# Tuning a helical minibinder against PolX

The target is DNA polymerase/3'-5' exonuclease PolX from Verrucomicrobiota, and the sequence used here may represent a single domain of it.

Target sequence: MMEKNDIASVLDEIATFMELTGENPFKIRAYSAGARILENMTEDLGEVIASGKLADIPGLGEALVDKITTLRRDGVLPFHQKLKASIPAGLLEVMQIPGSARRRSARSGRSSPSRISRN

Starting binder, 65 residues: PSLRERIARLKIEIIRMLRRGIASPEEVEMIFVNAALRMDDDDYDKAERALRRFIRRMRRRARRQ

Predicted structure:
Amino acid sequence: MMEKNDIASVLDEIATFMELTGENPFKIRAYSAGARILENMTEDLGEVIASGKLADIPGLGEALVDKITTLRRDGVLPFHQKLKASIPAGLLEVMQIPGSARRRSARSGRSSPSRISRN
Amino acid sequence: PSLRERIARLKIEIIRMLRRGIASPEEVEMIFVNAALRMDDDDYDKAERALRRFIRRMRRRARRQ
Repeated sequence: MMEKNDIASVLDEIATFMELTGENPFKIRAYSAGARILENMTEDLGEVIASGKLADIPGLGEALVDKITTLRRDGVLPFHQKLKASIPAGLLEVMQIPGSARRRSARSGRSSPSRISRN
Repeated sequence: PSLRERIARLKIEIIRMLRRGIASPEEVEMIFVNAALRMDDDDYDKAERALRRFIRRMRRRARRQ
């Protein structure tokens, strides 16, 4: 089962991809806020989900509760995979590039194609 | 009507409730964001159900005022 801080990282990544593609800022804030709530939670996430109490936390809507539950259970959220696949490889590379080169498809571990000037 | 069309009609009703002061801007934002997140997961039936539940709650509120 996916750990709480890894789930928070997935929510942050979704927010980042949505910001990159100009998505609805209210959706972006929902994912970002959800990540902060999980990071600051002192309760055990597995117990909170099992008791049905995750939905009682202020700032988490029902949809986000279900996404967190799916990530906990399955370690993957289909929407997240679909969103990531929709990001052009060149754009993903620009987002990862400032100070990091670890985001590469199946190429060698070092390669710096052209940067988008706006970065 | 399609599920997308039904959802659009429910959103229009909620906007009318907002304009009439029955629903607050904050509540409408929250329910619309929830529906959008549901639709991102292809959970259109859950999105529709949540919007209908919200409308029922707002109609009850309007009757008390």

The site is largely helical. It combines the target's aromatic F26, Y31 and F79, aliphatic A63 and L64, basic K27 and K67, and acidic E62 and D66. The starting binder meets it mainly through helix 2, with salt bridges from helix 3. All structures and outcomes described here come from computation, and none has been measured in an experiment.

## Mutant 1

Changing the binder from L to H at position 37 and D to E at position 40 greatly reduces predicted binding. In the starting design, binder L37 on helix 2 nestles among target K27, Y31, A63, L64 and K67, while binder D40 pairs with target K27 and rests against F79. The mutant cannot be placed reliably on the target. A polar imidazole may suit the leucine's pocket poorly, but the longer acid could also be responsible.

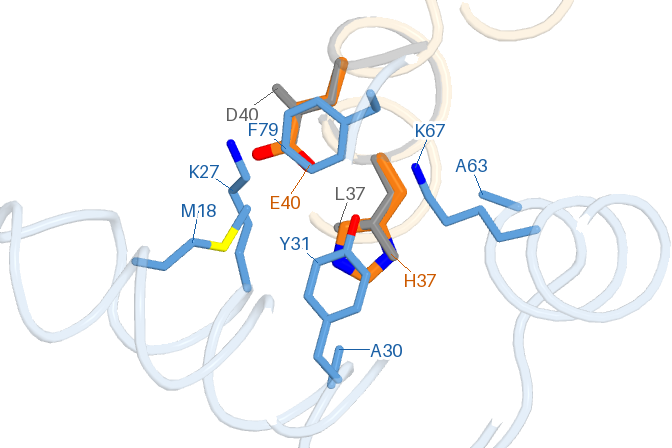
L to H at 37 and D to E at 40 near target K27, Y31, K67 and F79, with old side chains gray, new ones orange and target residues blue. The close-ups each come from a single predicted structure, whose polar contacts are dashed; a bond that most other predictions lack is treated as absent in the text.

## Mutant 2

With E to Q at position 29 and D to K at position 40, the binder ranks far below the starting design. Its E29, on helix 2, originally lies against target F26, and the mutant has no dependable binding geometry. Lysine at 40 would put a positive charge beside target K27, plausibly turning an attraction into a repulsion.

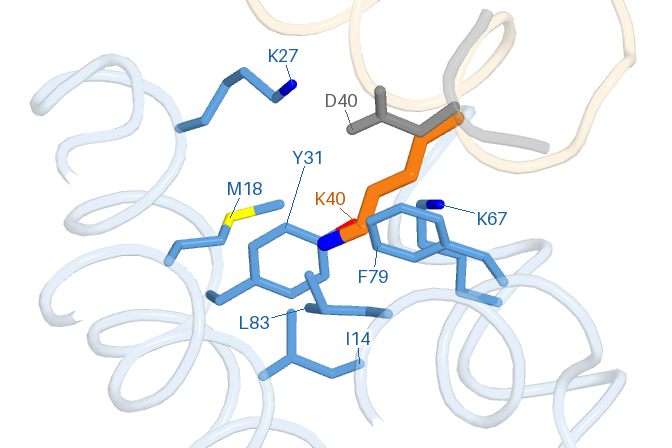
D to K at 40, overlaid on the earlier pose near target K27, Y31, K67 and F79.

## Mutant 3

The substitutions V to T at position 33 and R to F at position 38 improve predicted binding, making this the best design so far. Both lie on helix 2. Binder T33 touches target F26, as valine does. Binder F38 gives up arginine's salt bridge to target D66 and lies across E62, A63 and D66, while binder D43 comes near that same aspartate. The ring may cover the carbon-rich parts of this patch well enough to offset the poorer charge pairing, though neither substitution is tested alone.

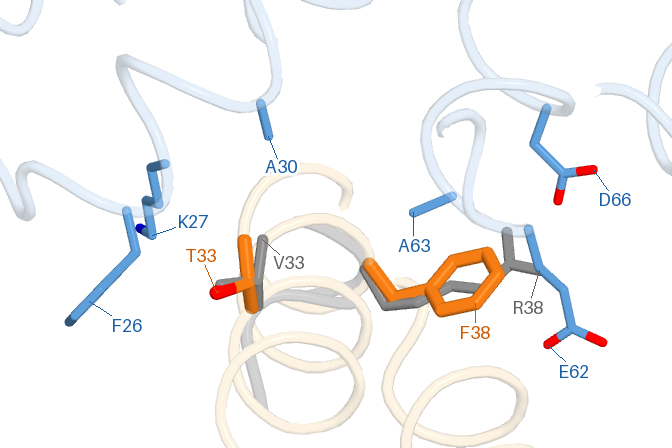
R to F at 38 and V to T at 33, with target F26, E62, A63 and D66.

## Mutant 4

This mutant combines L to A at position 37, D to N at position 41 and R to G at position 53, and ranks far lower than mutant 3. No trustworthy complex emerges. Alanine would leave much of the leucine's pocket empty, and the other substitutions remove the charges that pair binder D41 with target K67 and binder R53 with target E62. Glycine may also loosen helix 3.

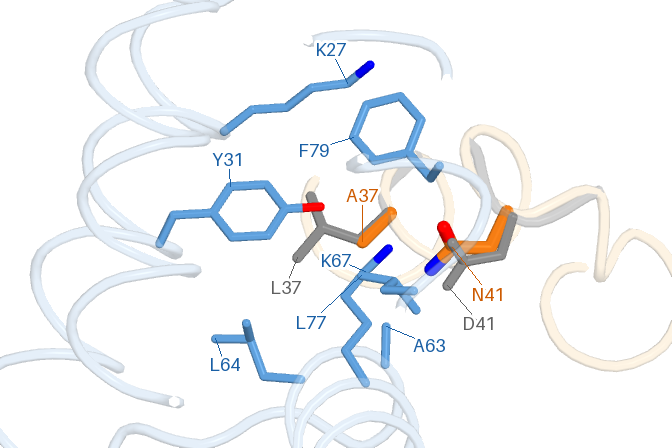
L to A at 37 and D to N at 41, overlaid on the earlier pose near target Y31, L64 and K67.

## Mutant 5

After F to Q at position 38 and D to E at position 40, predicted binding is sharply reduced from mutant 3. Binder Q38 hydrogen-bonds to target E62 but no longer covers D66. Binder E40 keeps the aspartate's partners and also reaches target K67 and Y31. Meanwhile, binder L37 and D41 stop packing against target K67, which suggests that the added polar bonds do not repay the lost close fit.

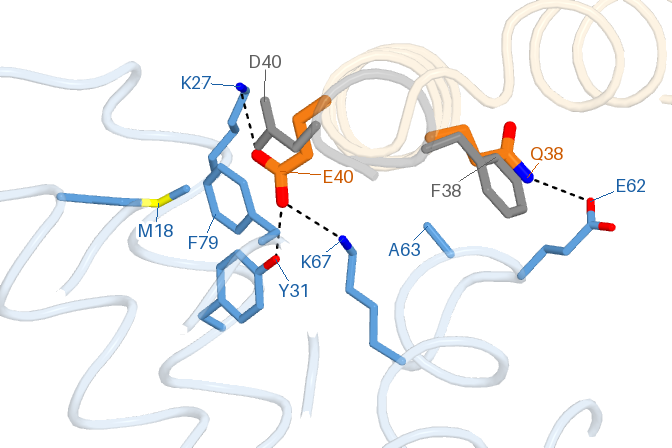
D to E at 40 and F to Q at 38, with target K27, Y31, E62 and K67.

## Mutant 6

Introducing M to F at position 30 and A to E at position 36 ranks the binder above mutant 3, and both are carried forward. Where methionine makes no lasting contact, binder F30 reaches from helix 2 to target G59 and G61, loop glycines whose lack of side chains lets a ring approach the backbone. Binder A36 only grazes target K27, whereas E36 rests on it and hydrogen-bonds to target N24, despite the nearby negative charge of target E23. Binder T33 now also meets target K27. The broader interface probably explains the gain.

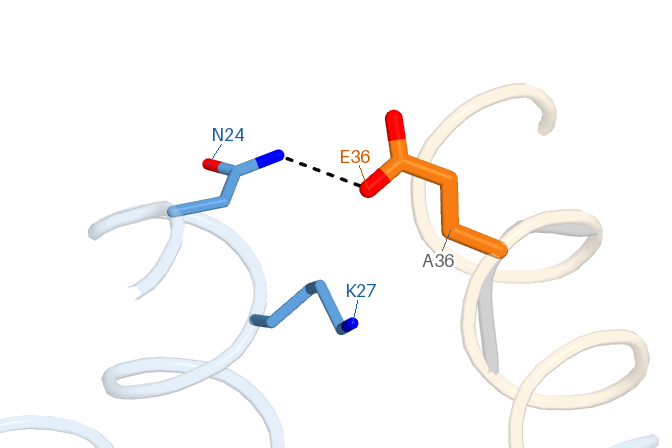
A to E at 36, with target N24 and K27.

## Mutant 7

The substitutions L to N at position 37, D to E at position 45 and R to A at position 63 leave the design far below mutant 6 in rank. Binder N37 retains target L64 and K67, including the backbone hydrogen bond, but loses K27, Y31 and A63. Positions 45 and 63, on binder helix 3, have no persistent target contact before or after. The polar replacement for leucine is therefore the likeliest cause.

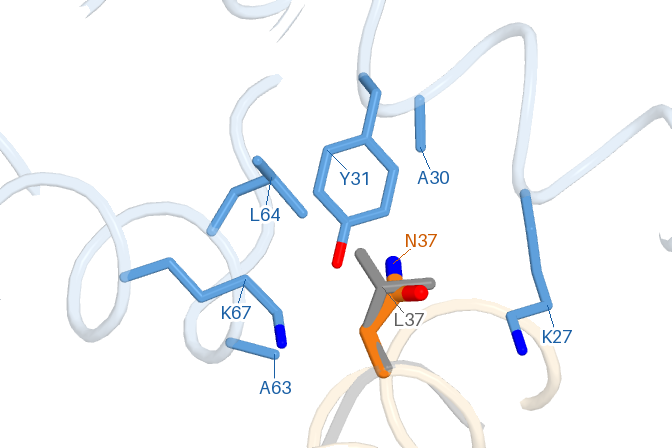
L to N at 37, with target K27, Y31, A63, L64 and K67.

## Mutant 8

With E to Q at position 36, D to W at position 41 and R to H at position 53, predicted binding is greatly reduced from mutant 6. The binder's placement is too uncertain to read new contacts. Its former salt bridges from D41 to target K67 and from R53 to target E62 are unlikely to survive, and the bulky tryptophan may crowd the interface.

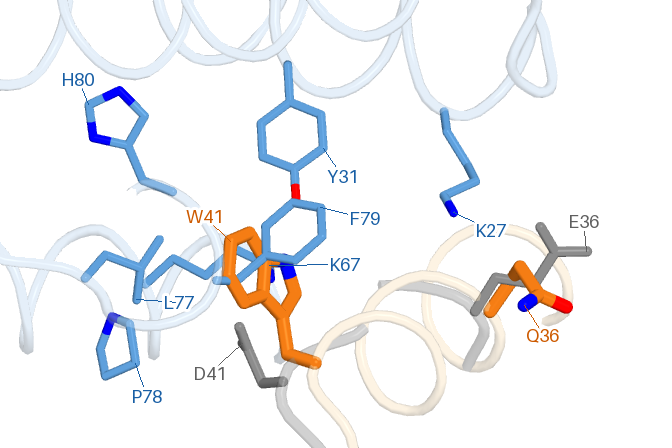
E to Q at 36 and D to W at 41, overlaid on the earlier pose near target K27, K67, L77 and F79.

## Mutant 9

A binder carrying N to M at position 34, L to V at position 37 and D to A at position 40 ranks far lower than the best design so far. It finds no convincing position on the target. Methionine cannot reproduce the side-chain hydrogen bonding of binder N34, which engages the backbone of target E62 and A63. Valine has less reach than leucine, and alanine cannot form a salt bridge with target K27. Any of these could contribute.

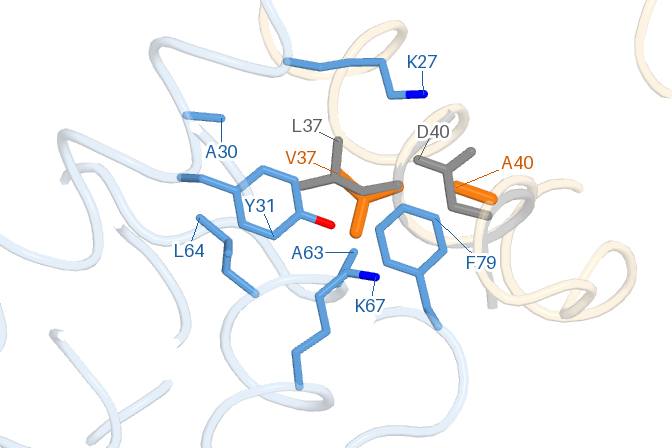
L to V at 37 and D to A at 40, overlaid on the earlier pose near target K27, Y31, L64 and F79.

## Mutant 10

Pairing F to L at position 38 with D to Q at position 40 strongly reduces predicted binding relative to mutant 6. Binder L38 falls short of target D66, and binder Q40 keeps only a hydrogen bond to target K27, leaving F79. The unchanged binder L37 also loses its hold on target L64 and K67. New packing of binder N34 on target G61 and a salt bridge from binder E36 to target K27 apparently cannot compensate.

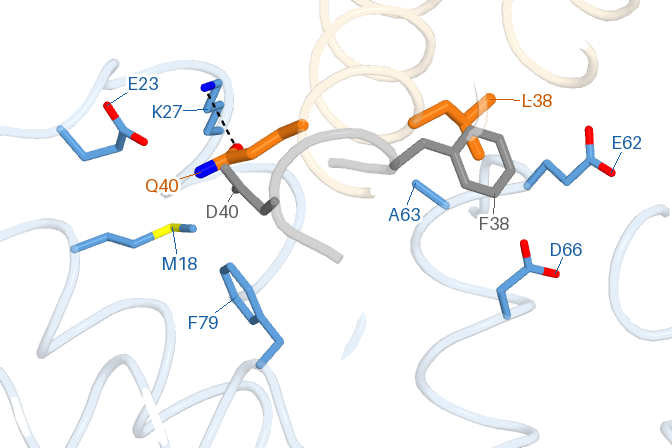
D to Q at 40 and F to L at 38, with target K27, E62, D66 and F79.

## Mutant 11

The substitutions E to Q at position 29 and N to D at position 34 leave predicted binding essentially unchanged, so mutant 6 remains the best design so far. Binder Q29 still leans on target F26, a contact that seems not to need a charge. Binder D34 preserves the hydrogen bonds to the target backbone and adds packing on target G61 and E62, perhaps offset by repulsion from that glutamate. Binder D41 also sits closer to the like-charged target D66.

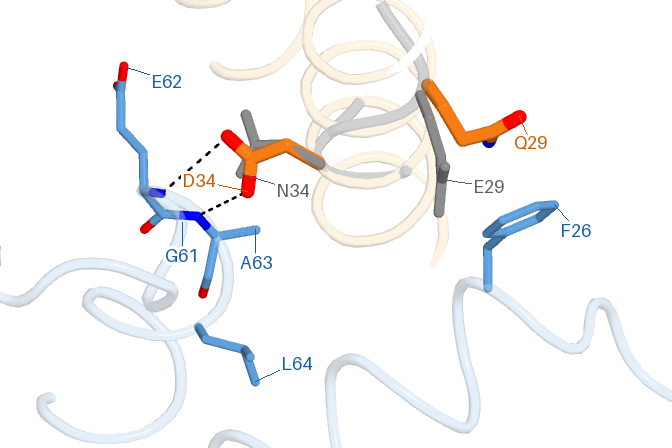
N to D at 34 and E to Q at 29, with target F26, G61, E62 and A63.

## Mutant 12

When N to D at position 34 accompanies L to I at position 37, the design ranks lower than mutant 6. Binder D34 behaves as in mutant 11, which points to the isoleucine. Binder I37 loses target L64 and the backbone hydrogen bond to K67, and binder D41 no longer packs against that lysine. Since isoleucine matches leucine in size but branches nearer the backbone, shape appears to matter here as well as hydrophobicity.

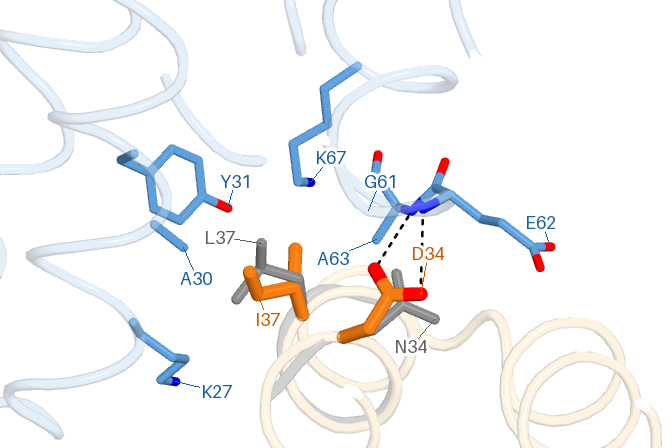
L to I at 37 and N to D at 34, with target K27, Y31, E62, A63 and K67.

## Mutant 13

With L to I at position 3 and N to D at position 34, the mutant ranks about level with mutant 6 and is not kept. Neither residue at position 3, on binder helix 1, engages the target steadily. Binder D34 again bonds to the backbone of target E62 and A63, supporting the idea that either short polar side chain can do this job.

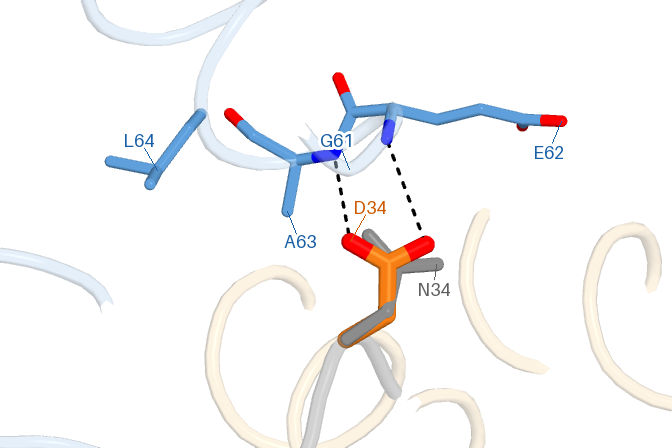
N to D at 34, with target G61, E62, A63 and L64.

## Mutant 14

Combining E to Q at position 29 with D to A at position 41 reduces predicted binding far below that of mutant 6. The modelled complex is unreliable. Because Q29 is tolerated in mutant 11, suspicion falls on the alanine, which lacks the charge and reach that let binder D41 pair with and lie against target K67.

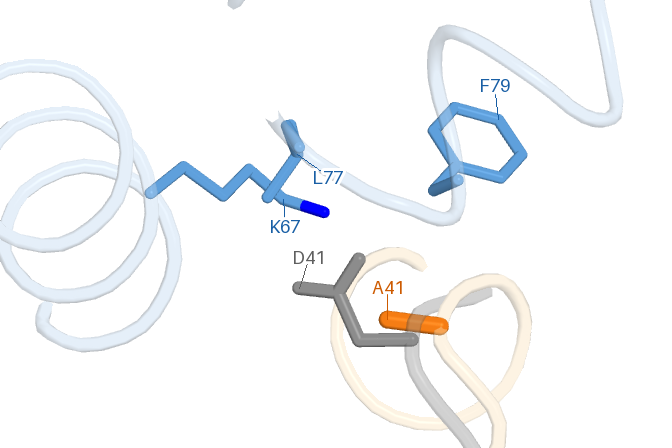
D to A at 41, overlaid on the earlier pose near target K67, L77 and F79.

## Mutant 15

Here E to Q at position 36 and K to R at position 46 give a design that ranks far lower than mutant 6. Binder Q36 stays against target K27 and escapes the repulsion from E23, but loses the hydrogen bond to N24. On helix 3, binder R46 keeps the salt bridge to target D66 and now packs on it, while binder F38 loses that contact. Binder D41 loses its packing on target K67 and nears the like-charged D66. These small shifts may add up, although they do not clearly explain so large a drop.

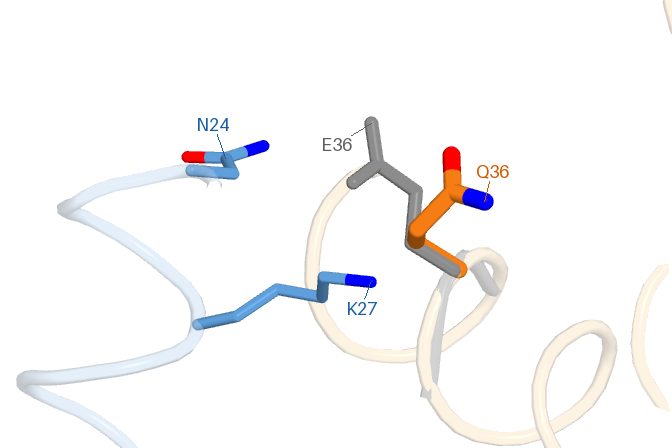
E to Q at 36, with target N24 and K27.

## Mutant 16

The substitutions I to R at position 12, E to Q at position 29 and D to K at position 43 improve predicted binding over mutant 6, and all are kept. Position 12, on binder helix 1, remains without a stable target contact, and binder Q29 stays on target F26. In the loop after helix 2, binder D43 has no steady partner, whereas K43 forms a salt bridge with target D66. That pairing is the most plausible source of the gain, even with binder D41 now near the same acid, but it is not tested alone.

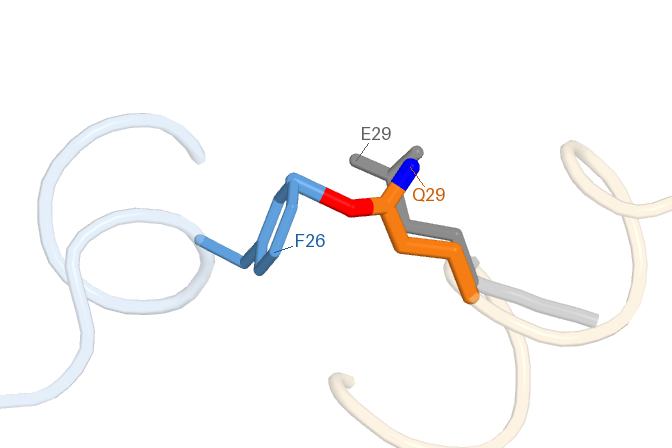
E to Q at 29, with target F26.

## The overall best design

Mutant 16 is the overall best, ranking far above the starting design with a confidently predicted interface. It carries T33 and F38 from mutant 3, F30 and E36 from mutant 6, and its own R12, Q29 and K43.

Final sequence: PSLRERIARLKREIIRMLRRGIASPEEVQFIFTNAELFMDDDKYDKAERALRRFIRRMRRRARRQ

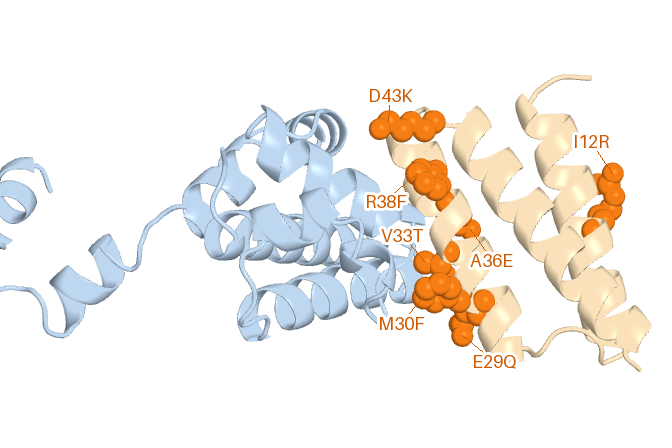
The final complex, with the target pale blue, the binder pale orange and side chains that differ from the start as orange spheres.

## What this target wants from a binder

The predictions favor a helix anchored by leucine at binder position 37, seated among target K27, Y31, A63, L64 and K67. Beside it, they favor short acids at binder positions 40 and 41 to pair with target K27 and K67. Binder position 34 accepts N or D for hydrogen bonding to the target backbone, and position 29 accepts E or Q against target F26.

Around this core, the higher-ranking designs place aromatic rings at binder position 30, over the target's glycine loop, and at 38, over target E62, A63 and D66. They also have threonine at 33 and a glutamate at 36 that reaches target N24. Positive side chains at binder positions 43, 46 and 53 complement target D66 and E62. These preferences come from combined substitutions, so their individual weights are uncertain.

The predictions disfavor designs with a smaller, polar or differently branched residue at 37, a longer or non-acidic residue at 40, or no charge at 41. Conservative swaps deserve caution too, and extra polar bonds appear to be a poor trade when packing around binder L37 is lost.